# Designing a minibinder against 4-carboxymuconolactone decarboxylase

The target is 4-carboxymuconolactone decarboxylase from Actinomycetes.

Target sequence: MTSGTDNGYLDGDQLRRDIMGDGWVDRSNSGSTDALAHFSQLAGLHAWNAFWARPGLELRIRSALTIGAMTAMEATDELSTHIQGSLRCGLLNPEEIREVLLHLIPYLGFLRVRQAIVVVNDILAEAEASGSASPGAN

Starting binder: SDDDEDEELEELLDPEQLEHMEKSVEELDELVKDVPKEEVKEVAKEFESSKFATFRLMAKKFKRNYPKYA

Here is the predicted structure of the unmutated complex.
């Protein structure tokens, strides 16, 4: 796990794989067409190379911010992948993720946050049913 | 989507972030050179409507740099 406290930018390509997992990255790079896959790959890598890889903010804080943003946008699929990545890498634990979401209620309202809590619960239930120590592993 | 919002985002990018964007746009052109032009145009249009600002910005920059896909 690469820290974001260095004097320069981290390797965003490797950071993306470290957090999200190689399997997820490979699937994200595969689209329904060659053009779609290439756009998705490069647009995703820009977010990692230009923003996630920046020094000056810890990765766990960036993870919490991203989870909050995905909740606000109701981007449920992206929310699920970022929660799974956070848990896989140990950036945030389940209790912390729930507190992040509860903190958003005054700003986003109960119903939108409840939707995000369902996503967390589904991820944890899936992990327990499969016997995995961490959701999103492999 | 709002062109004003996307232009404001670009103004906030520092030189290193802009360099990453430019490099990505150049690599994208190389990667799609064997893809039919109409398909590239359609995908770029789809990304301009993305929920994610960086996807929109990349697509707009790509079309600006490579007008054959505009």
């Amino acid at each position: 796990m690469t820290s974001g406290t260095d004097n320069g930018y981290l390797d965003g390509d490797q950071l993306r794989r470290d957090i999200m997992g190689d399997g997820w990255v490979d699937r994200s790079n595969s689209g329904s067409t060659d053009a779609l896959a290439h756009f998705s790959q490069l647009a995703g890598l820009h977010a990692w190379n230009a923003f996630w890889a920046r020094p000056g903010l810890e990765l766990r804080i960036r993870s919490a911010l991203t989870i909050g943003a995905m909740t606000a946008m109701e981007a449920t699929d992206e929310l699920s992948t970022h929660i799974q990545g956070s848990l896989r890498c140990g950036l945030l634990n389940p209790e912390e993720i729930r507190e992040v979401l509860l903190h958003l209620i005054p700003y986003l309202g109960f119903l939108r946050v409840r939707q995000a809590i369902v996503v967390v619960n589904d991820i944890l239930a899936e992990a327990e049913a499969s016997g995995s120590a961490s959701p999103g592993a492999n | 989507s709002d062109d004003d919002e996307d232009e404001e985002l670009e103004e906030l990018l520092d030189p290193e972030q802009l360099e990453h964007m430019e490099k990505s746009v150049e690599e994208l052109d190389e990667l799609v050179k064997d893809v039919p032009k109409e398909e590239v145009k359609e995908v770029a249009k789809e990304f301009e409507s993305s929920k994610f600002a960086t996807f929109r910005l990349m697509a707009k920059k790509f079309k600006r740099n490579y007008p054959k896909y505009a």

All structures and outcomes here are computed predictions, untested by experiment.

Step 1. With Glu39Tyr, in the binder's second helix, the predicted hold on the target is essentially unchanged. The starting design has no dependable placement on the target, whereas the variant settles with its tyrosine against target Ala35 and hydrogen-bonded to target Asp34. These contacts bring no clear advantage, so the starting design remains the parent, the best design so far and the one that receives the next mutation.

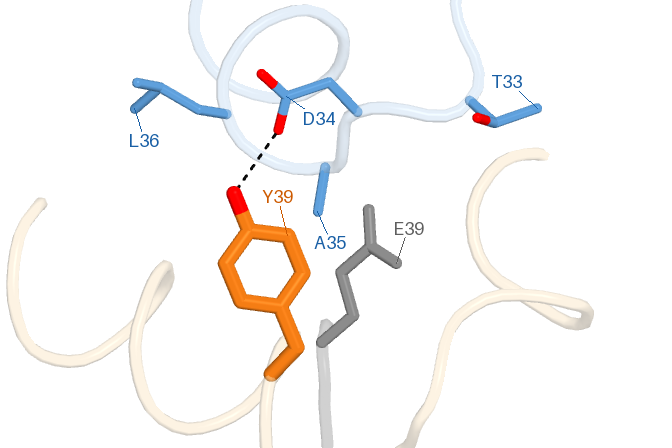
Glu39Tyr, with the old side chain in gray, the new one in orange, and target Thr33, Asp34, Ala35 and Leu36 in blue. The close-ups each come from a single predicted structure, whose polar contacts are dashed; the discussion ignores those that don't recur across predictions.

Step 2. When Glu39Arg is applied, contact with the target should stay much as it is. The mutation reverses the charge at this position, but the binder's placement is uncertain with either residue, and there is no sign that a positive charge helps. The parent stays.

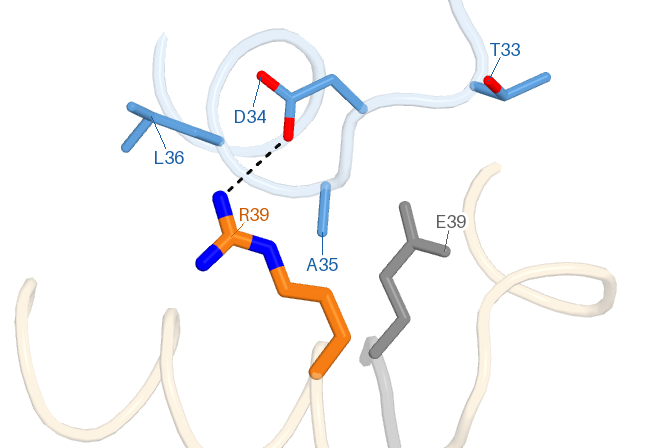
Glu39Arg, shown with target Thr33, Asp34, Ala35 and Leu36.

Step 3. The Met58Arg variant is predicted to lose affinity for the target. A hydrophobic side chain in the binder's third helix becomes a charged one, which is generally harder to bury. Neither version docks reliably, though, so no particular contact explains the loss. Methionine is retained.

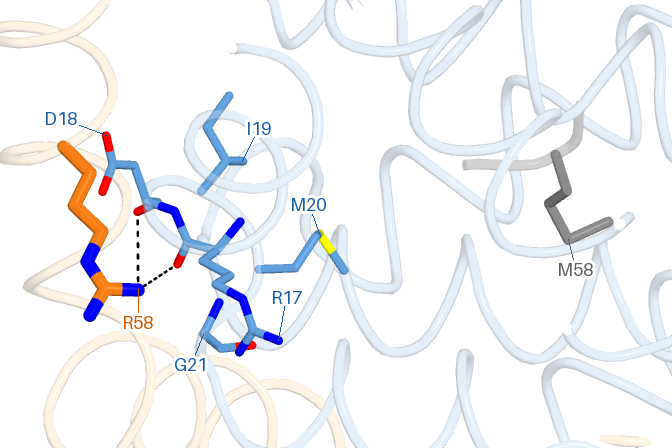
Met58Arg, with the parent overlaid on the variant's pose and target Arg17, Asp18, Ile19, Met20 and Gly21 drawn.

Step 4. With Gln17Ser, the binder's modelled hold on the target loosens. Serine is shorter than glutamine and less inclined to form a helix, either of which could matter here in the binder's first helix. With both placements uncertain, the cause remains open, and the mutation is dropped.

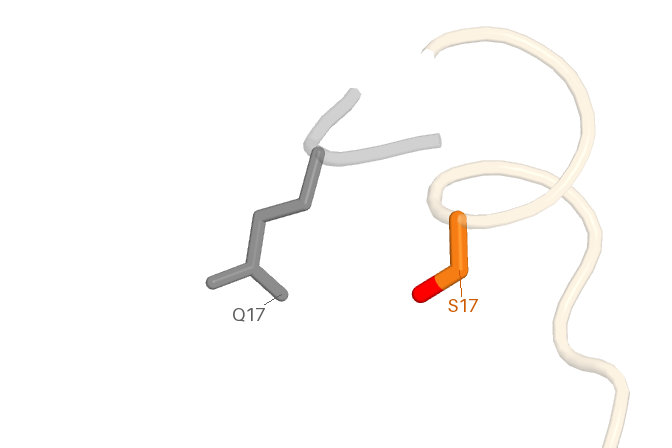
Gln17Ser, with the parent overlaid on the variant's pose and no target residue near enough to draw.

Step 5. When Phe52Val is applied, contact with the target should weaken. In the loop between the binder's second and third helices, a broad aromatic ring gives way to a small branched group. Losing hydrophobic surface is a plausible cause, although neither design has a settled interface to confirm it. The parent keeps phenylalanine.

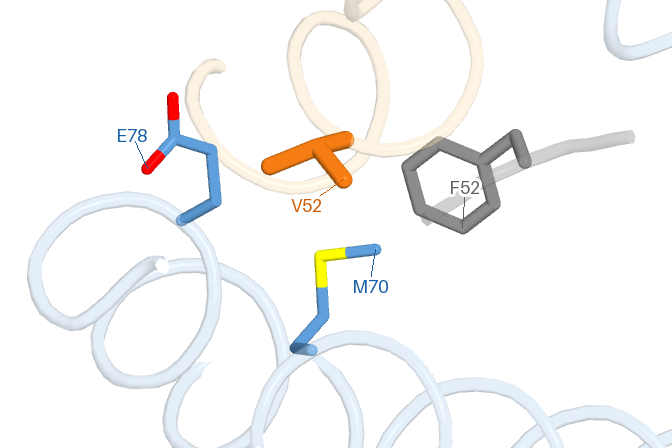
Phe52Val, with the parent overlaid on the variant's pose and target Met70 and Glu78 drawn.

Step 6. The Ser24Tyr variant is expected to gain affinity for the target. Unlike its parent, it takes up a well-defined position. The tyrosine reaches from the binder's first helix to lie against target Leu42, Leu45 and His46, and forms a hydrogen bond with target Asn49. A large ring with a polar tip seems to suit this partly hydrophobic, partly polar patch, covering surface that serine is too small to reach. This variant becomes the parent.

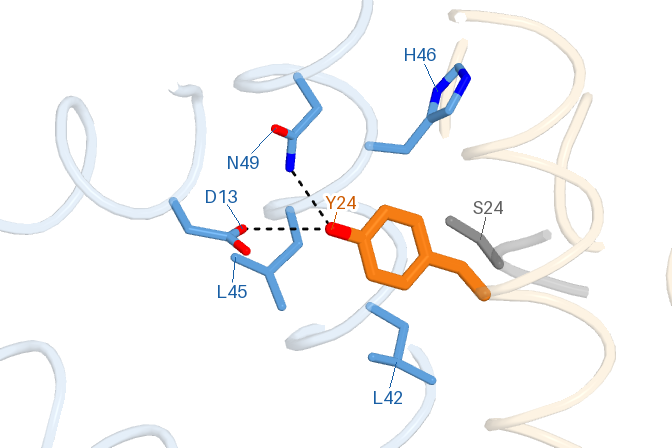
Ser24Tyr, shown with target Asp13, Leu42, Leu45, His46 and Asn49.

Step 7. With Glu39Asp, the computed hold on the target is about the same. The binder's glutamate sits near target Asp34, another negative charge, while the shorter aspartate only grazes target Ala35. Elsewhere, binder Lys51 and Phe52 pick up target Met73 and Met70 respectively, and binder Val32 loses target Ala35. The gains and losses may simply cancel, and the parent keeps glutamate.

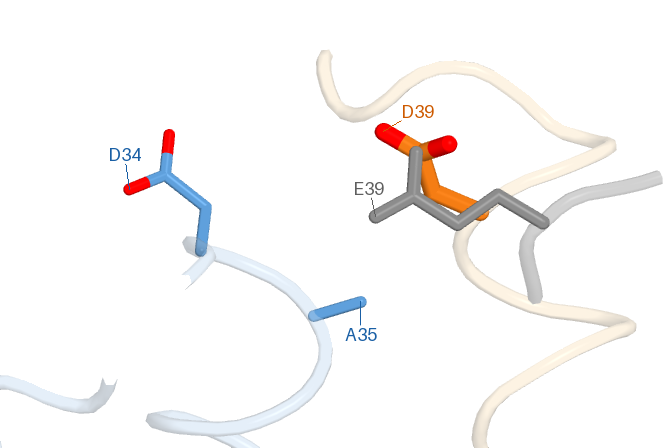
Glu39Asp, shown with target Asp34 and Ala35.

Step 8. When Leu28Val is applied, binding should weaken. In the parent, this first-helix leucine nestles against target His38, Phe39 and Leu42. With valine, the binder can no longer be placed with confidence. Valine is also hydrophobic, but it is shorter and branches next to the backbone, so it probably cannot fill the same space. Leucine stays.

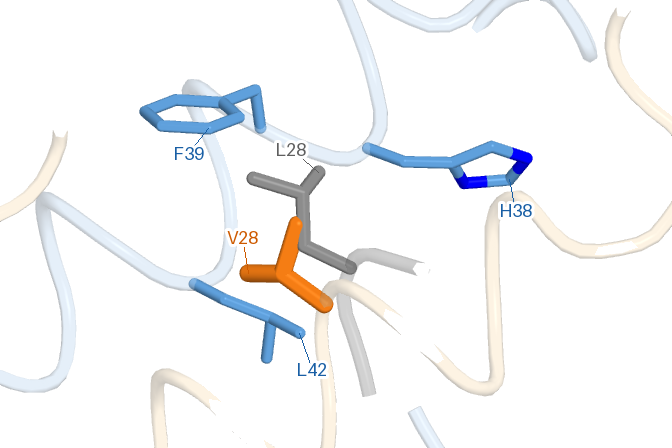
Leu28Val, shown with target His38, Phe39 and Leu42.

Step 9. The Val43Glu variant is predicted to lose a great deal of affinity. The valine, in the binder's second helix, rests on a nonpolar patch made of target Ala35, Leu36 and Phe39. A glutamate there would have to shed water with no positive partner among those side chains, which likely explains why the variant has no settled binding position. The mutation is discarded.

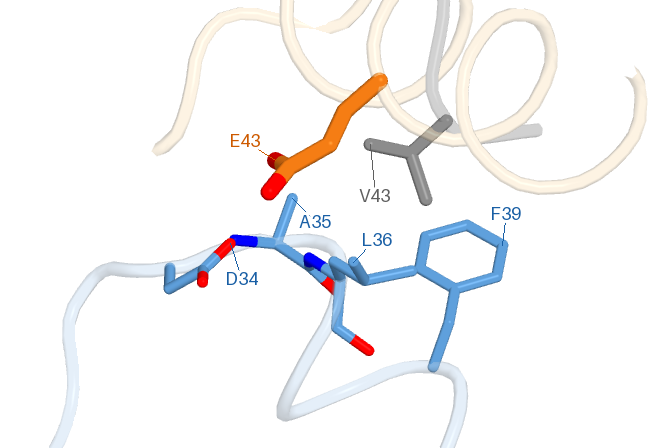
Val43Glu, with the variant overlaid on the parent's pose and target Asp34, Ala35, Leu36 and Phe39 drawn.

Step 10. With Met21Asn, the predicted hold on the target loosens. The methionine extends from the binder's first helix to lie against target His46, and without it the docking becomes uncertain. A long, flexible, nonpolar side chain can mould itself to a histidine ring, something the short, polar asparagine presumably does less well. The parent is unchanged.

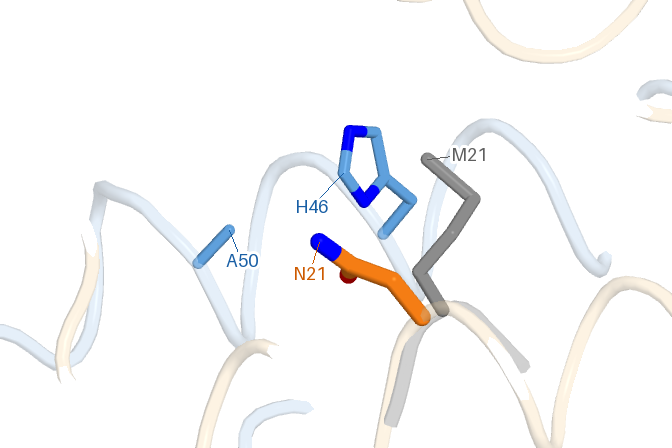
Met21Asn, shown with target His46 and Ala50.

Step 11. When Leu31Asn is applied, contact with the target should weaken. This leucine, late in the binder's first helix, covers target His38 and Leu42, both of which also touch binder Leu28. The asparagine variant finds no reliable placement, suggesting that a polar amide disrupts this shared cluster of packed side chains. Leucine is retained.

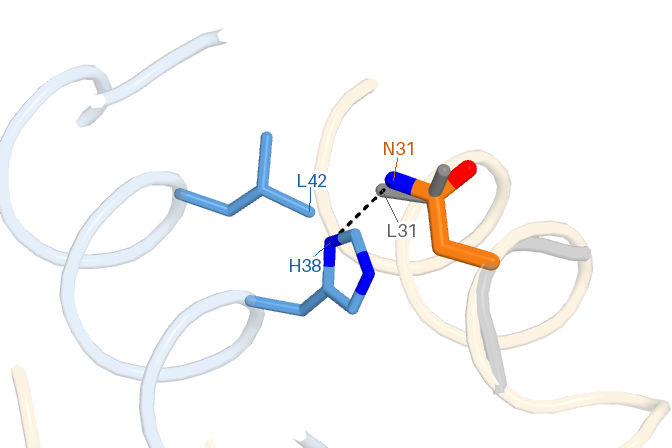
Leu31Asn, shown with target His38 and Leu42.

Step 12. The Met58Phe variant is predicted to gain affinity. From the binder's third helix, methionine touches target Leu42 and Ala43, and phenylalanine keeps these while also reaching target His46. The first helix gains as well: binder Glu16 meets target Tyr9, binder Tyr24 leans on target Asn49, and binder His20 hydrogen-bonds to that asparagine's backbone. Together with the arginine result in step 3, this suggests a preference for broad, uncharged surface at position 58. The new parent carries Ser24Tyr and Met58Phe.

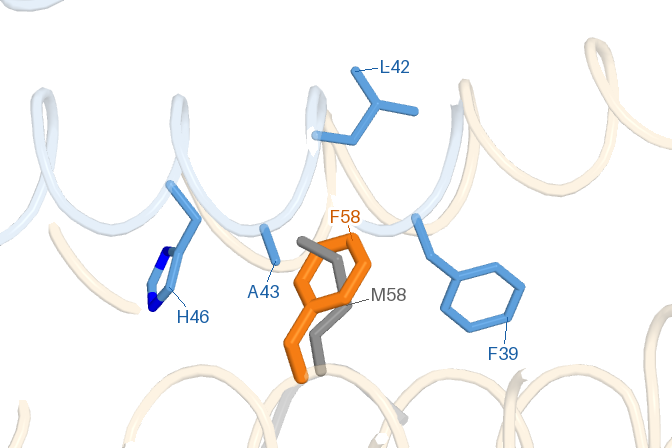
Met58Phe, shown with target Phe39, Leu42, Ala43 and His46.

Step 13. With Tyr24Ser, which restores the starting residue, the modelled hold loosens. The parent's tyrosine hydrogen-bonds to target Asp13 and Asn49 and spreads across target Leu42, Leu45, His46 and Asn49, whereas serine merely brushes Leu42. Binder Phe58 also loses target His46, and binder Glu39 replaces binder Val32 against target Ala35. The tyrosine evidently still matters with Phe58 present, and may help to position it, so it stays.

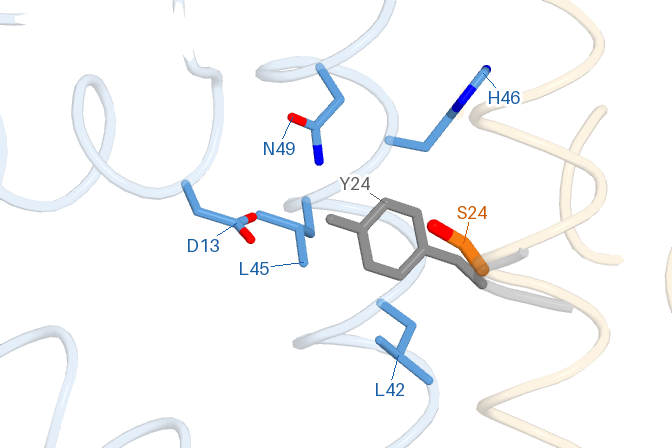
Tyr24Ser, shown with target Asp13, Leu42, Leu45, His46 and Asn49.

Step 14. When Leu28Phe is applied, binding should weaken. Both side chains touch target His38, Phe39 and Leu42, so the immediate contacts do not explain the result. Farther off, binder Thr54 gains target Ala47, and binder Phe58 and Ala59 gain target Phe39. Meanwhile, binder Asp14 and Glu16 lose their contacts with target Tyr9, and binder Val32 leaves target His38. The larger ring may tilt the binder toward its third helix at the expense of the first. The parent keeps leucine.

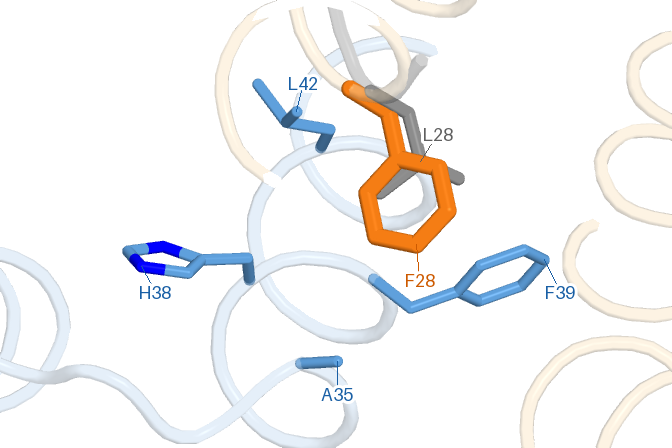
Leu28Phe, shown with target Ala35, His38, Phe39 and Leu42.

Step 15. The His20Gln variant is expected to keep roughly the parent's affinity. At this first-helix position, glutamine still rests against target Asn49 but lacks the histidine's hydrogen bond to its backbone. Binder Glu16 also parts from target Tyr9. The hydrogen bond appears to be worth little, perhaps because water can satisfy the same groups. The mutation is not carried forward.

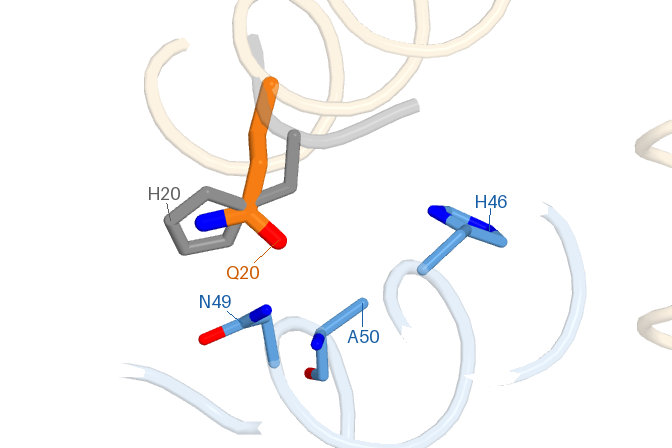
His20Gln, shown with target His46, Asn49 and Ala50.

Step 16. With His20Ile, the predicted hold on the target tightens greatly. Isoleucine gives up the backbone hydrogen bond to target Asn49, but stays against that residue and extends to target Ala50. Covering alanine's methyl group with a compact hydrophobic side chain plausibly pays better than the polar contact does. The gain comes even though binder Asp14 loses its hydrogen bond to target Tyr9 and binder Tyr24 leaves target Leu42. At target Ala35, binder Glu39 takes over from binder Val32. His20Ile joins the parent.

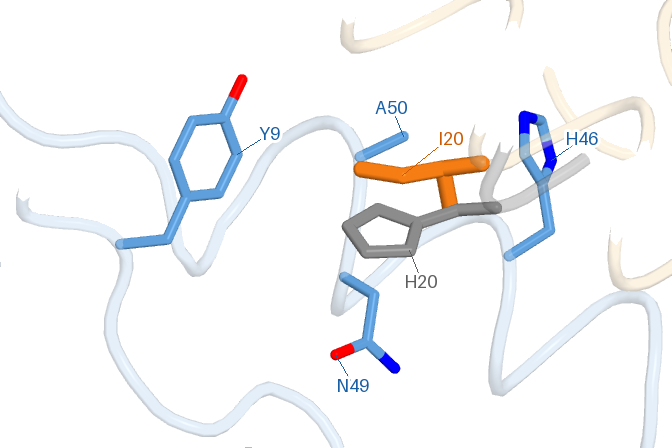
His20Ile, shown with target Tyr9, His46, Asn49 and Ala50.

Step 17. When Leu28Phe is applied to this updated parent, contact with the target should weaken sharply. The ring again meets target His38, Phe39 and Leu42, just as leucine does. Binder Ile20, Tyr24 and Val32 gain target His46, Leu42 and Ala35 respectively. However, binder Glu16 loses its hydrogen bond to target Asn7, binder Tyr24 its packing against target Asn49, and binder Leu31 its contact with target Leu42. Extra bulk probably unsettles the first helix, though these exchanges do not account for the size of the loss. Leucine stays.

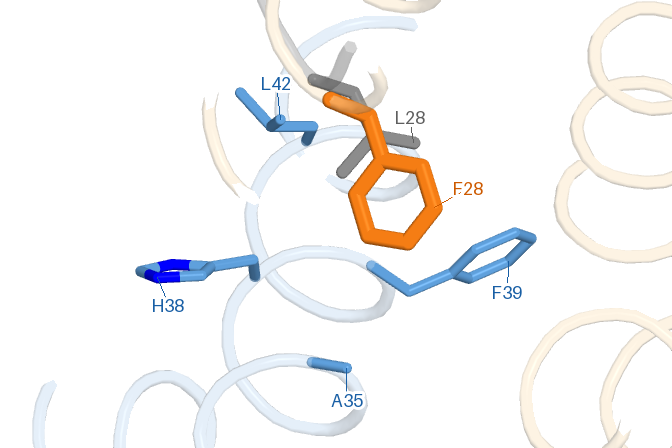
Leu28Phe in the binder carrying Ile20, shown with target Ala35, His38, Phe39 and Leu42.

Step 18. The Ile20Trp variant is predicted to lose affinity. For all its size, tryptophan reaches only the target residues that isoleucine already covers, Asn49 and Ala50. Binder Tyr24 regains target Leu42, but the hydrogen bond between binder Glu16 and target Asn7 disappears. This spot seems to reward a close hydrophobic fit more than sheer bulk, and the parent keeps isoleucine.

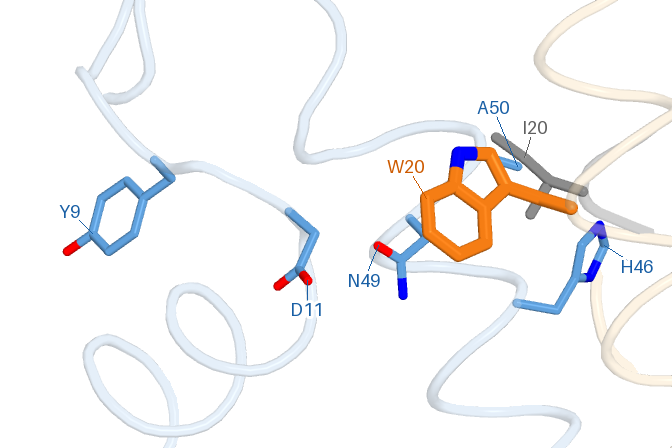
Ile20Trp, shown with target Tyr9, Asp11, His46, Asn49 and Ala50.

Step 19. With Glu27Leu, the computed hold on the target loosens. Either side chain reaches from the binder's first helix to target Leu42, so leucine looks like a natural match. Binder Thr54 gains target Phe51, while binder Glu16 loses its hydrogen bond to target Asn7. These contacts offer no clear explanation, although a partly exposed position might suit glutamate's charged tip. The mutation is dropped.

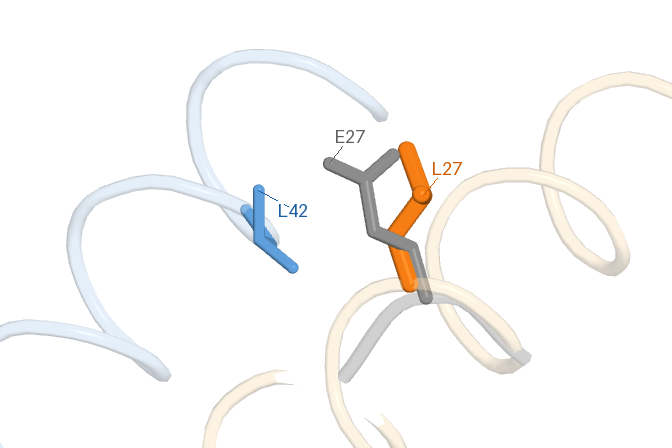
Glu27Leu, shown with target Leu42.

The best design overall is the one from step 16, which combines His20Ile, Ser24Tyr and Met58Phe. It is predicted to bind far better than the starting design, and its interface is modelled with confidence.

Final binder: SDDDEDEELEELLDPEQLEIMEKYVEELDELVKDVPKEEVKEVAKEFESSKFATFRLFAKKFKRNYPKYA

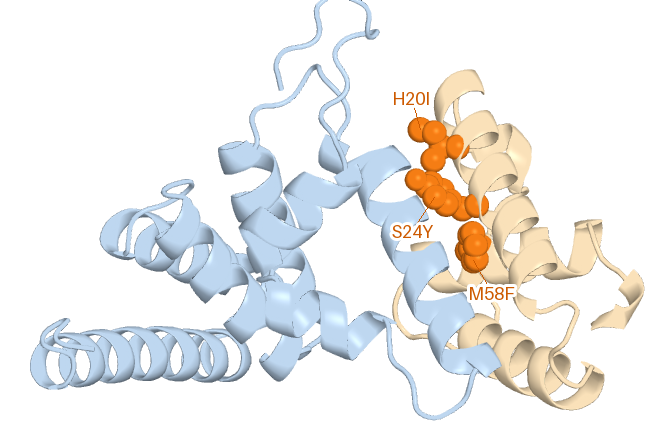
The whole final complex, with the target in pale blue, the binder in pale orange, and the side chains that differ from the start as orange spheres.

For this target, the predictions favor a mostly hydrophobic binder face laid along the helical stretch from target Ala35 to Ala50. Binder position 24 does well with tyrosine, whose ring covers target Leu45 and His46 while its hydroxyl can bond to target Asn49. Position 58 prefers phenylalanine against target Leu42, Ala43 and His46, and position 20 prefers a compact isoleucine over target Asn49 and Ala50. Binder Met21, Leu28, Leu31 and Val43 are best kept nonpolar, and at position 28 leucine outperforms both a smaller and a larger hydrophobic residue.

In the final model, binder Val40, Ala44, Phe47 and Phe62 also gather around target Phe39, and binder Asp14 forms a salt bridge with target Arg54, though no mutation tests these roles. Binder Gln17 meets target Ala50 and Arg54, and binder Phe52 meets target Met73 and Glu78; shortening either is unfavorable in the starting design. Binder Glu39 ends up hydrogen-bonded to target Thr33 and the nearby backbone, yet replacing it in earlier designs makes little difference.

The predictions argue against putting charged or short polar side chains into the hydrophobic face, adding bulk at binder positions 20 and 28 beyond isoleucine and leucine, and assuming that every contacting residue, such as binder Glu27, should become nonpolar. They favor hydrophobic side chains sized to the patch of target that each one covers.